# An antibody Fv against 7-alpha-hydroxysteroid dehydrogenase

We began with an antibody Fv lying across one helix and the adjoining loop of its target, a sequence from a gammaproteobacterial 7-alpha-hydroxysteroid dehydrogenase.

The target: MITQSLLSLTDKTALVTGGAAGIGKASALILAQAGANVMIADLNLEAAEHTAEEIKKLTGRNIEYVACNILQDDQLVNAVNKTIETFGQIHILVNNAGGGRWP

The starting design: VH: EVQLLESGGGLVQPGGSLRLSCAASGFTVNDYFMAWVRQAPGKGLEWVSRILRYTDDTHYADSVKGRFTISRDNSKNTLYLQMNSLRAEDTAVYYCAGSSLYWDPDDGSLSLKGFEHWGQGTLVTVSS VL: DIQMTQSPSSLSASVGDRVTITCRASQSIGSNLAWYQQKPGKAPKLLIYKASTLETGVPSRFSGSGSGTEFSLTISGLQPDDFATYYCQQYYGGTYTFGQGTKVEIK

Computed backbone of the complex, before any changes:
């Protein structure tokens, strides 16, 4: 496994938009299993909370959540702000909820 | 040229109120993590509060929670600190400060830069 | 809450000396640490952020190191302009706690 260090995300931080369900949830789980801290940003805050708790139980990693409608720039910026403040920095963006732009 | 200019400090009795202002030029306060930091005479620096970029998401030190309110008026490019129920322990020079984000090319991360902009401070004295 | 403990609280040094100030966090903060210089009657000035990155315009005799819970600020070849008080500050987890400060005085 010549890329094993690239498969470990220990102490990396990911922000996953649309992370409460579907492909976003699967992405959040895989990132957490690889060792990452994960912020789940989703329009549905209750679902994001439930998914964060589930993934935290499965992986033991730091998983948090924030409400975010990615079609509104101020909420996307706030998701970025909360991720950086909560975990110190962002290394990975998984833009699962559609056409948002990373600042 | 970036400048932060605090005003509104003065002498006030315990239980009183003051509103501090921090007028910014050379940058937009809404684009920055803005904060108030205070320093009692002869003492170290103490973070008081911050407001996040583009939102009204606020956070406060336990020593001031419930008594102080940070806010921002984007049309005036000005940060505020409303201080109520003042106590002798609140006597300090109050600074406003701002932190941008920076992208680290070495590891590809986005993080805070620390408080790179500071005002000159305004003195608040709380005594009978 | 994250406590930041600086050591020493003060030191005396001569021009040309190498000085080291340490800062310890009560829990891991990664590299989310800044160093500030403050002279009497003046606002603090940012020296270093992300533990080791030098702010624009800061002389290269200043350097920072560390991660997790242990951090150092080193001044190599101390100059007259460097006699000041130095603060570390964490910016992790939604709070912005400062160390108590280290006063660097002329011997």
């Amino acid at each position: 496994m010549i890329t094993q260090s690239l498969l470990s995300l220990t102490d990396k931080t990911a922000l996953v938009t649309g992370g409460a369900a579907g492909i976003g949830k699967a992405s959040a789980l895989i990132l957490a299993q690889a060792g990452a801290n994960v912020m789940i940003a989703d329009l549905n805050l209750e679902a994001a909370e439930h998914t964060a708790e589930e993934i935290k139980k499965l992986t033991g990693r730091n998983i948090e959540y924030v409400a975010c409608n990615i079609l509104q720039d101020d909420q996307l910026v706030n998701a970025v702000n909360k991720t950086i403040e909560t975990f110190g920095q962002i290394h990975i963006l998984v833009n699962n909820a559609g056409g948002g732009r990373w600042p | 040229e970036v400048q932060l200019l605090e005003s509104g400090g003065g002498l006030v009795q315990p239980g009183g109120s003051l509103r501090l202002s921090c007028a910014a030029s050379g940058f937009t306060v809404n684009d920055y993590f803005m904060a108030w930091v205070r320093q009692a005479p002869g003492k170290g620096l103490e973070w008081v509060s911050r407001i996040l970029r583009y939102t009204d998401d606020t956070h406060y030190a336990d020593s001031v929670k419930g008594r102080f309110t940070i806010s921002r008026d984007n049309s005036k490019n000005t940060l505020y600190l409303q201080m109520n129920s003042l106590r002798a322990e609140d006597t300090a020079v109050y600074y406003c400060a701002g932190s941008s984000l920076y992208w680290d090319p070495d590891d590809g991360s986005l993080s805070l830069k620390g408080f790179e902009h500071w005002g000159q401070g305004t003195l608040v004295t709380v005594s009978s | 809450d994250i406590q930041m403990t600086q050591s020493p609280s003060s030191l005396s040094a001569s021009v040309g000396d190498r000085v080291t100030i340490t800062c310890r966090a009560s829990q891991s903060i990664g590299s989310n640490l800044a160093w500030y210089q403050q002279k009497p009657g003046k606002a603090p000035k940012l020296l270093i952020y992300k533990a080791s990155t030098l702010e624009t315009g800061v002389p290269s005799r200043f350097s920072g190191s560390g991660s997790g819970t242990e951090f150092s600020l080193t001044i190599s070849g101390l100059q007259p302009d460097d006699f000041a008080t130095y603060y570390c500050q964490q910016y992790y987890g939604g709070t912005y706690t400062f160390g108590q400060g280290t006063k660097v005085e002329i011997k």

All structures here were computed, and every change in binding was a model's estimate, with nothing measured. Numbering runs sequentially along each chain, without a standard antibody scheme. Binder residues carry a VH or VL label, and unlabelled residues belong to the target.

CDR-H2 followed the helix, with VH Tyr54 against Val77, VH Thr55 hydrogen-bonded to Asn78 and VH Asp57 salt-bridged to Lys82. Both chains converged on Glu85, which paired with VH Arg50 and accepted a hydrogen bond from VL Tyr96. CDR-H3 covered Ile84 and ran beside the loop from Gln89 to His91, while CDR-L3 sat at the helix's end.

Each design was built on the best so far, the incumbent, and replaced it only if predicted to bind better.

## The helix and its flanks

For VL G93L, in CDR-L3, the predicted change in binding was an increase. The glycine's backbone had hydrogen-bonded to that of Glu85, whereas the leucine's backbone bonded to Thr86. Leucine is less flexible than glycine and may have settled the loop in this shifted position, while offering a nonpolar side chain to the helix's end. This design became the incumbent.

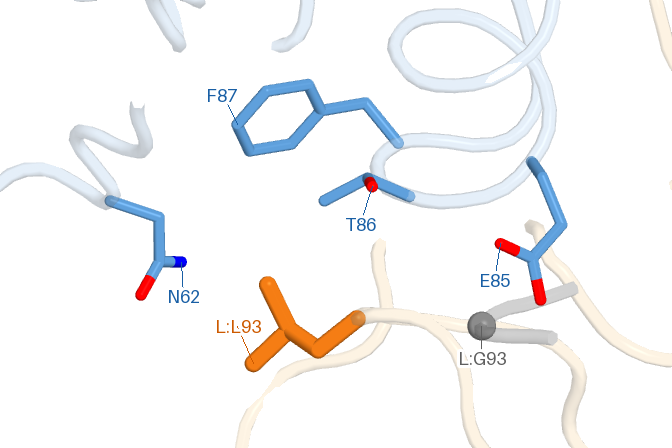
VL G93L near Asn62, Glu85, Thr86 and Phe87, with the old side chain gray, the new one orange and target residues blue. Here and below, any dashes link polar atoms that lie close in one sampled model; a bond that most other predictions lack is treated as absent in the text.

Predicted affinity after VL K50T, in CDR-L2, was reduced. Both lysine and threonine only grazed Gln89, so the local contacts explained little. Farther away, packing on Ile84 grew, but VH Leu52 left Asn81 and Lys82, and VH Thr55 lost its bond to Asn78. The lysine stayed.

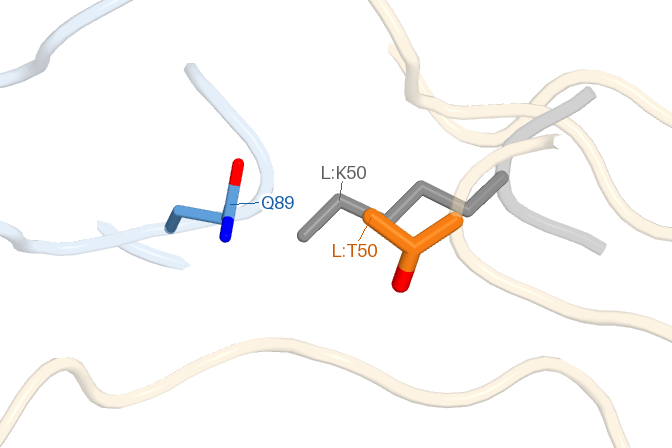
VL K50T beside Gln89.

If VH F33S/L52R were made, the model suggested, binding would probably be compromised. In CDR-H1, VH Phe33 had rested on Asn81, and the serine instead hydrogen-bonded to Glu85. The arginine in CDR-H2 covered the same residues as the leucine had. VH Arg53 gained a salt bridge to Glu85, but VH Arg50 lost its own, so polar partners were reshuffled while an aromatic surface disappeared. Neither substitution could be blamed alone, and both were dropped.

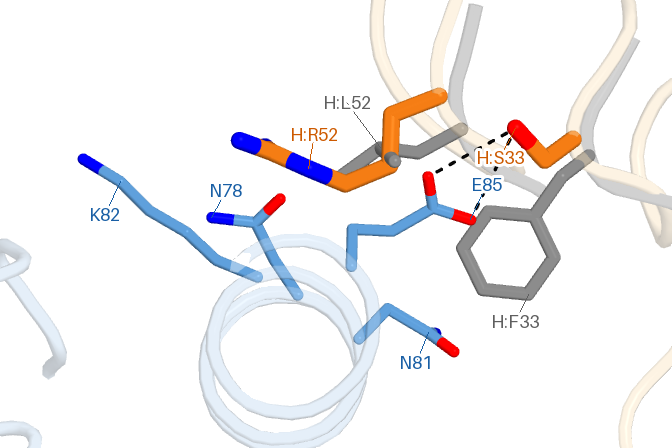
VH F33S/L52R with Asn78, Asn81, Lys82 and Glu85.

Against this target, VL Y96K in CDR-L3 made for a better predicted binder. The tyrosine had leaned on Glu85 and donated a hydrogen bond. The lysine formed a salt bridge with it and also bonded to its backbone. A positive charge on a flexible arm apparently suited this side of the glutamate better than a neutral ring, and the substitution was carried forward.

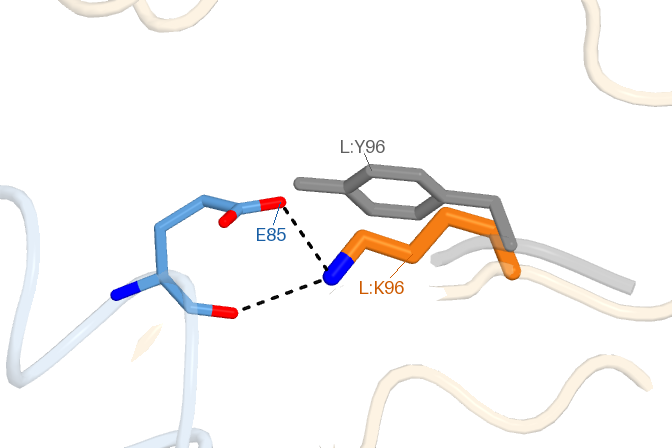
VL Y96K beside Glu85.

The computed effect of VH R53L, in CDR-H2, was a decrease in binding. The arginine had both lain against Asn81 and hydrogen-bonded to it. Leucine preserved the packing, but its hydrocarbon side chain could not bond to the amide, which plausibly accounted for the loss. We kept the arginine.

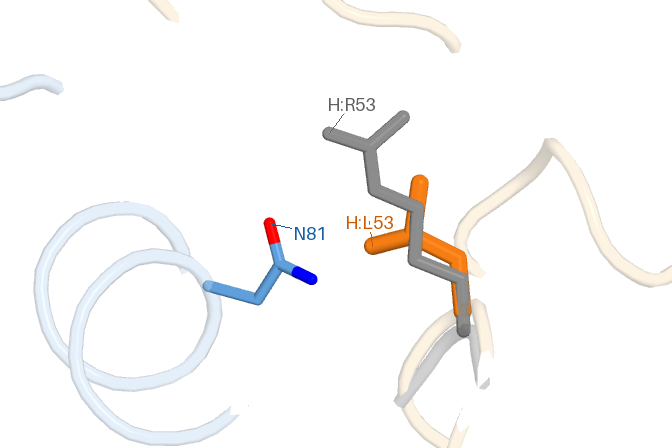
VH R53L beside Asn81.

## The outer loops and the helix face

With VH S99R and VL G30E together (S99R/G30E), modelled affinity improved. VH position 99, in CDR-H3, made no lasting target contact as either residue. In CDR-L1, the glycine had only brushed Asp11, while the glutamate packed against it and hydrogen-bonded to Asn37 on a strand. Meanwhile VH Asp107 gained a salt bridge to Lys12 and a hydrogen bond to His91.

The wider footprint may have outweighed the repulsion between the glutamate and Asp11. We could not divide the credit between the substitutions, and both entered the incumbent.

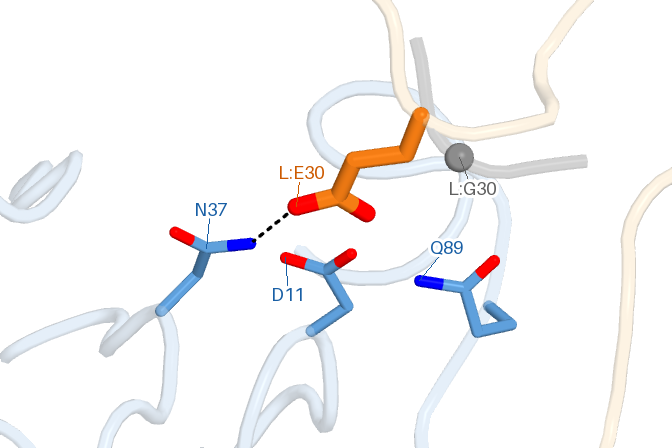
VL G30E with Asp11, Asn37 and Gln89.

Were VH F33K made, binding was expected to be severely compromised. The phenylalanine had lain across Asn81 and Glu85. Lysine traded that packing for a salt bridge to Glu85, and CDR-H2 lost contacts with Asn78, Asn81 and Lys82. Glu85 already had positive partners in VH Arg50 and VL Lys96, so another probably added little. As with the earlier serine, a polar contact did not seem to replace the ring, which we retained.

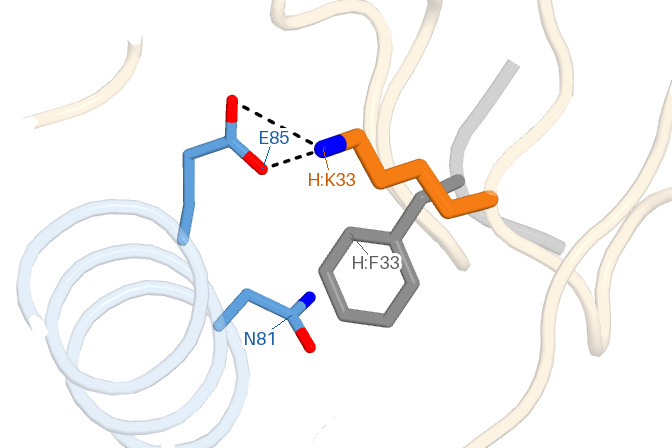
VH F33K with Asn81 and Glu85.

VH Y54N, in CDR-H2, made for an essentially unchanged binder in the prediction. Asparagine sat against Val77 as tyrosine had, suggesting that this edge of the interface did not need a large aromatic group. With no gain, the incumbent stood.

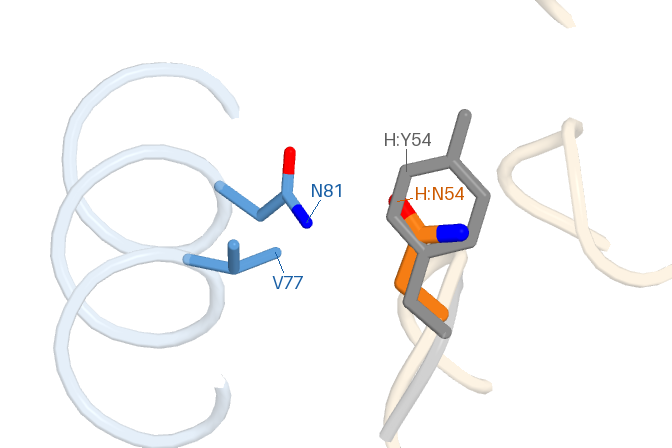
VH Y54N near Val77 and Asn81.

For VH D57L with VL E30R (D57L/E30R), the predicted change was a decrease. The CDR-H2 aspartate had hydrogen-bonded to Asn78 and paired with Lys82, whereas leucine scarcely reached Lys82 or Val66. In CDR-L1, arginine bonded to the backbone of Asp11, but gave up the bond to Asn37 and brought positive charge close to Lys12. The salt bridge from VH Asp107 to Lys12 also vanished. Either substitution could have done the damage, and neither was kept.

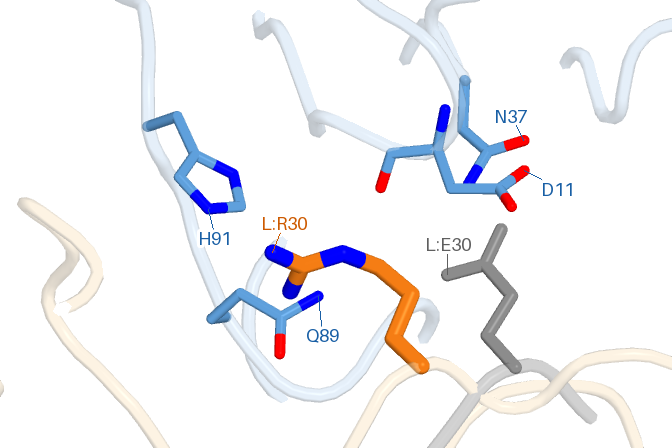
VL E30R with Asp11, Asn37, Gln89 and His91.

## Around the end of the helix and the Gly88 to His91 loop

Computed affinity after VH S109M, in CDR-H3, was reduced. The serine had nestled against Gln89 and His91, and methionine shifted to Ile90 and His91. Next door, VH Leu110 lost its packing on Ile84 and its backbone bond to Ile90, and VH Asp107 let go of Lys12. The longer side chain seemed to displace the loop, so the serine remained.

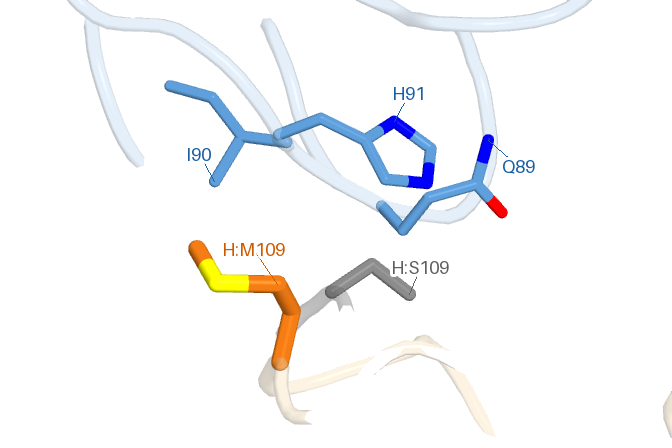
VH S109M with Gln89, Ile90 and His91.

If VH L52Q were made, binding would probably suffer, according to the model. The leucine had spanned Asn81, Lys82 and Glu85. Glutamine kept the packing on Asn81 and hydrogen-bonded to Glu85, but VH Thr55 and VH Asp57 both lost their bonds to Asn78. Charged and polar side chains have hydrocarbon stems, and a compact nonpolar residue against those stems may have held CDR-H2 in place. The leucine stayed.

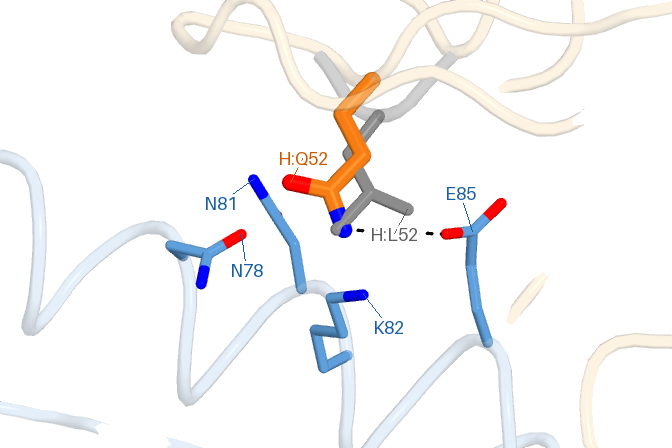
VH L52Q with Asn78, Asn81, Lys82 and Glu85.

VH S109D made for a worse predicted binder. Aspartate kept the serine's contacts and added a hydrogen bond to His91, but VH Asp107 lost its hold on both His91 and Lys12. The new, larger side chain may have competed with that nearby aspartate, gaining a local bond at its neighbour's expense. It was not adopted.

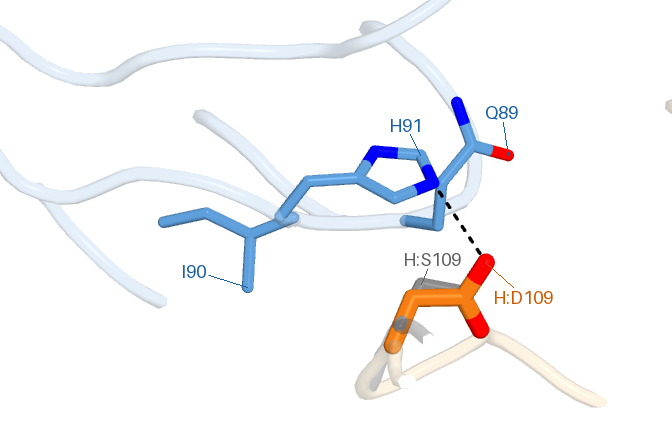
VH S109D with Gln89, Ile90 and His91.

For VL Y92M, in CDR-L3, the modelled change in binding was negligible. The tyrosine had hydrogen-bonded to Asn37 and Asn62 and rested on Phe87, while methionine only skimmed these residues and Thr86. The contacts did not explain why so much could go at so little cost. The incumbent was unchanged.

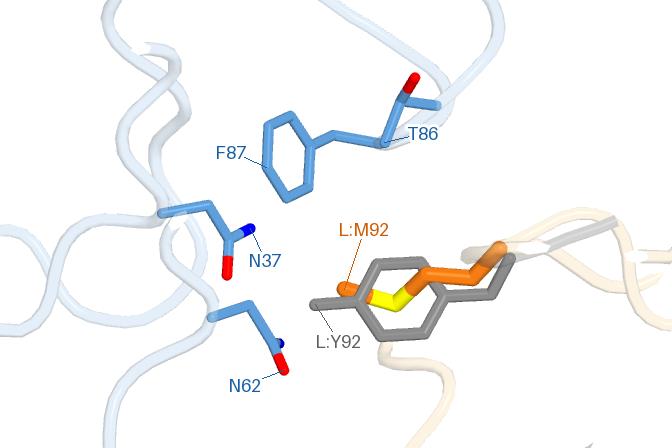
VL Y92M with Asn37, Asn62, Thr86 and Phe87.

Predicted affinity fell after VL L93N. In the incumbent, the leucine packed against Asn62 and Phe87. Asparagine preserved the backbone bond to Thr86 but lost that packing, and VL Tyr92 also slipped off Phe87. With both glycine and the similarly sized asparagine faring worse, leucine's advantage probably lay in its nonpolar side chain, beyond any backbone effect. We kept it.

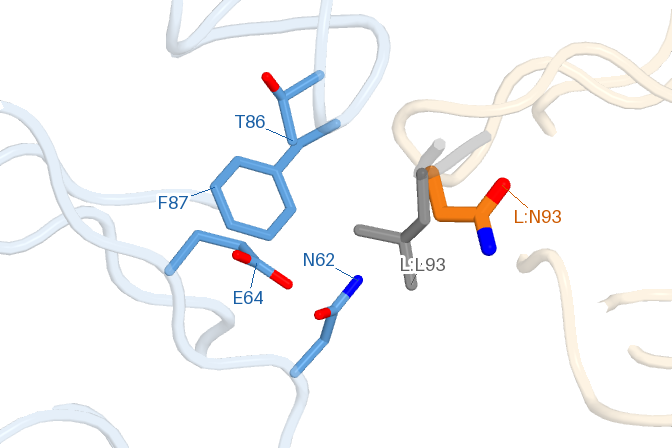
VL L93N with Asn62, Glu64, Thr86 and Phe87.

Were VH S109K made, binding was expected to weaken. Lysine touched Gln89 and His91 as serine had, yet VH Asp107 again came away from His91. New hydrogen bonds from VL Lys50 to Gly88 and Gln89 did not make up the difference. Since both charges had now fared poorly here, size looked the likelier problem, and the serine stayed.

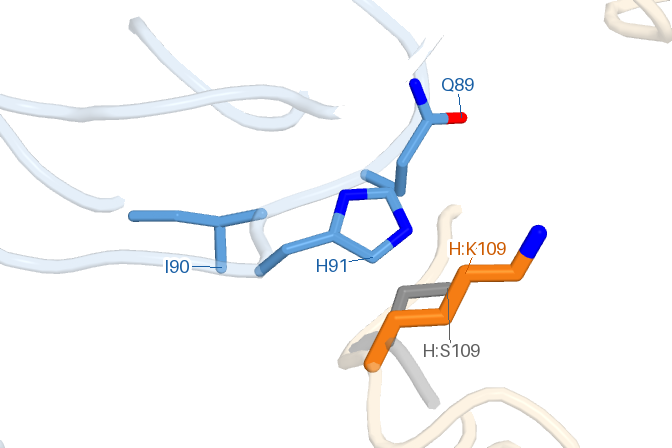
VH S109K with Gln89, Ile90 and His91.

VH L112F, in CDR-H3, made for a poorer binder in the model. Both residues formed a backbone hydrogen bond with Gly88, but the leucine packed on Gly88 while the ring reached toward Ile84 and Glu85. VH Phe33 lost its contact with Glu85, and CDR-H2 loosened at Asn78 and Asn81. The ring may have crowded a stretch of helix that was already covered. It was discarded.

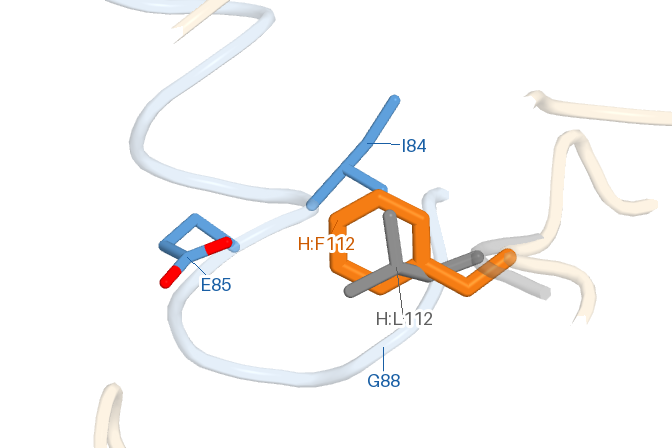
VH L112F with Ile84, Glu85 and Gly88.

The predicted change for VL Y92N was next to none. Asparagine gave up the tyrosine's hydrogen bonds and made only glancing contact with Asn62 and the helix's end, while VL Tyr91 settled on Gly88. Together with the methionine result, this suggested a tolerant position. The tyrosine remained in the incumbent.

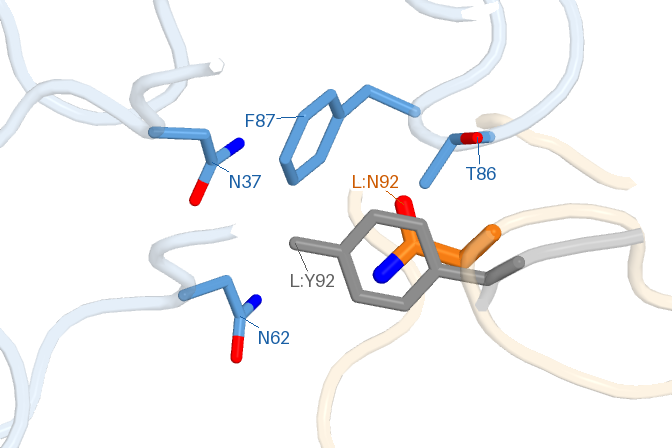
VL Y92N with Asn37, Asn62, Thr86 and Phe87.

Modelled affinity after VH S109F was reduced. The ring touched His91 but lost the serine's contact with Gln89, and small gains elsewhere did not compensate. Aliphatic, acidic, basic and aromatic replacements had all done worse, and all were larger than serine, pointing to limited room. The incumbent held.

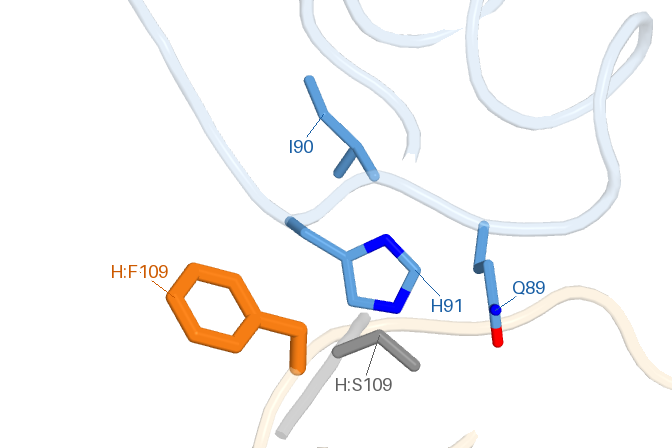
VH S109F with Gln89, Ile90 and His91.

## The interface as a whole

The best design carried VH S99R and VL G30E/G93L/Y96K. It was predicted to bind far better than the starting design, with a confidently modelled interface.

Its sequence: VH: EVQLLESGGGLVQPGGSLRLSCAASGFTVNDYFMAWVRQAPGKGLEWVSRILRYTDDTHYADSVKGRFTISRDNSKNTLYLQMNSLRAEDTAVYYCAGRSLYWDPDDGSLSLKGFEHWGQGTLVTVSS VL: DIQMTQSPSSLSASVGDRVTITCRASQSIESNLAWYQQKPGKAPKLLIYKASTLETGVPSRFSGSGSGTEFSLTISGLQPDDFATYYCQQYYLGTKTFGQGTKVEIK

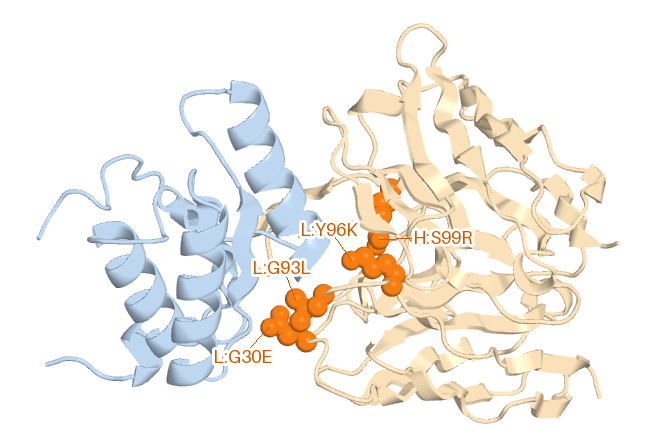
The whole final complex, with the target pale blue, the binder pale orange and side chains that differ from the start as orange spheres.

What did this target want? Along the helix, the predictions favored positive partners for Glu85 at VH 50 and VL 96, with nonpolar cover from an aromatic VH 33 and a leucine at VH 52. They favored a hydrogen-bonding side chain at VH 53 for Asn81 and, less certainly, an aspartate at VH 57 for Asn78 and Lys82.

Beyond that face, they favored leucine at VL 93 against Phe87, leucine over a ring at VH 112, and a small residue at VH 109, leaving VH Asp107 and VH Leu110 to engage the target's loops. VL Glu30 and VH Arg99 were supported only as a pair. Lysine beat threonine at VL 50 for unclear reasons, while VH 54 and VL 92 tolerated the replacements tried.

The predictions argued against adding bulk to CDR-H3 at VH 109 or 112, and against trading nonpolar packing at VH 33 or 52 for one more polar contact with Glu85.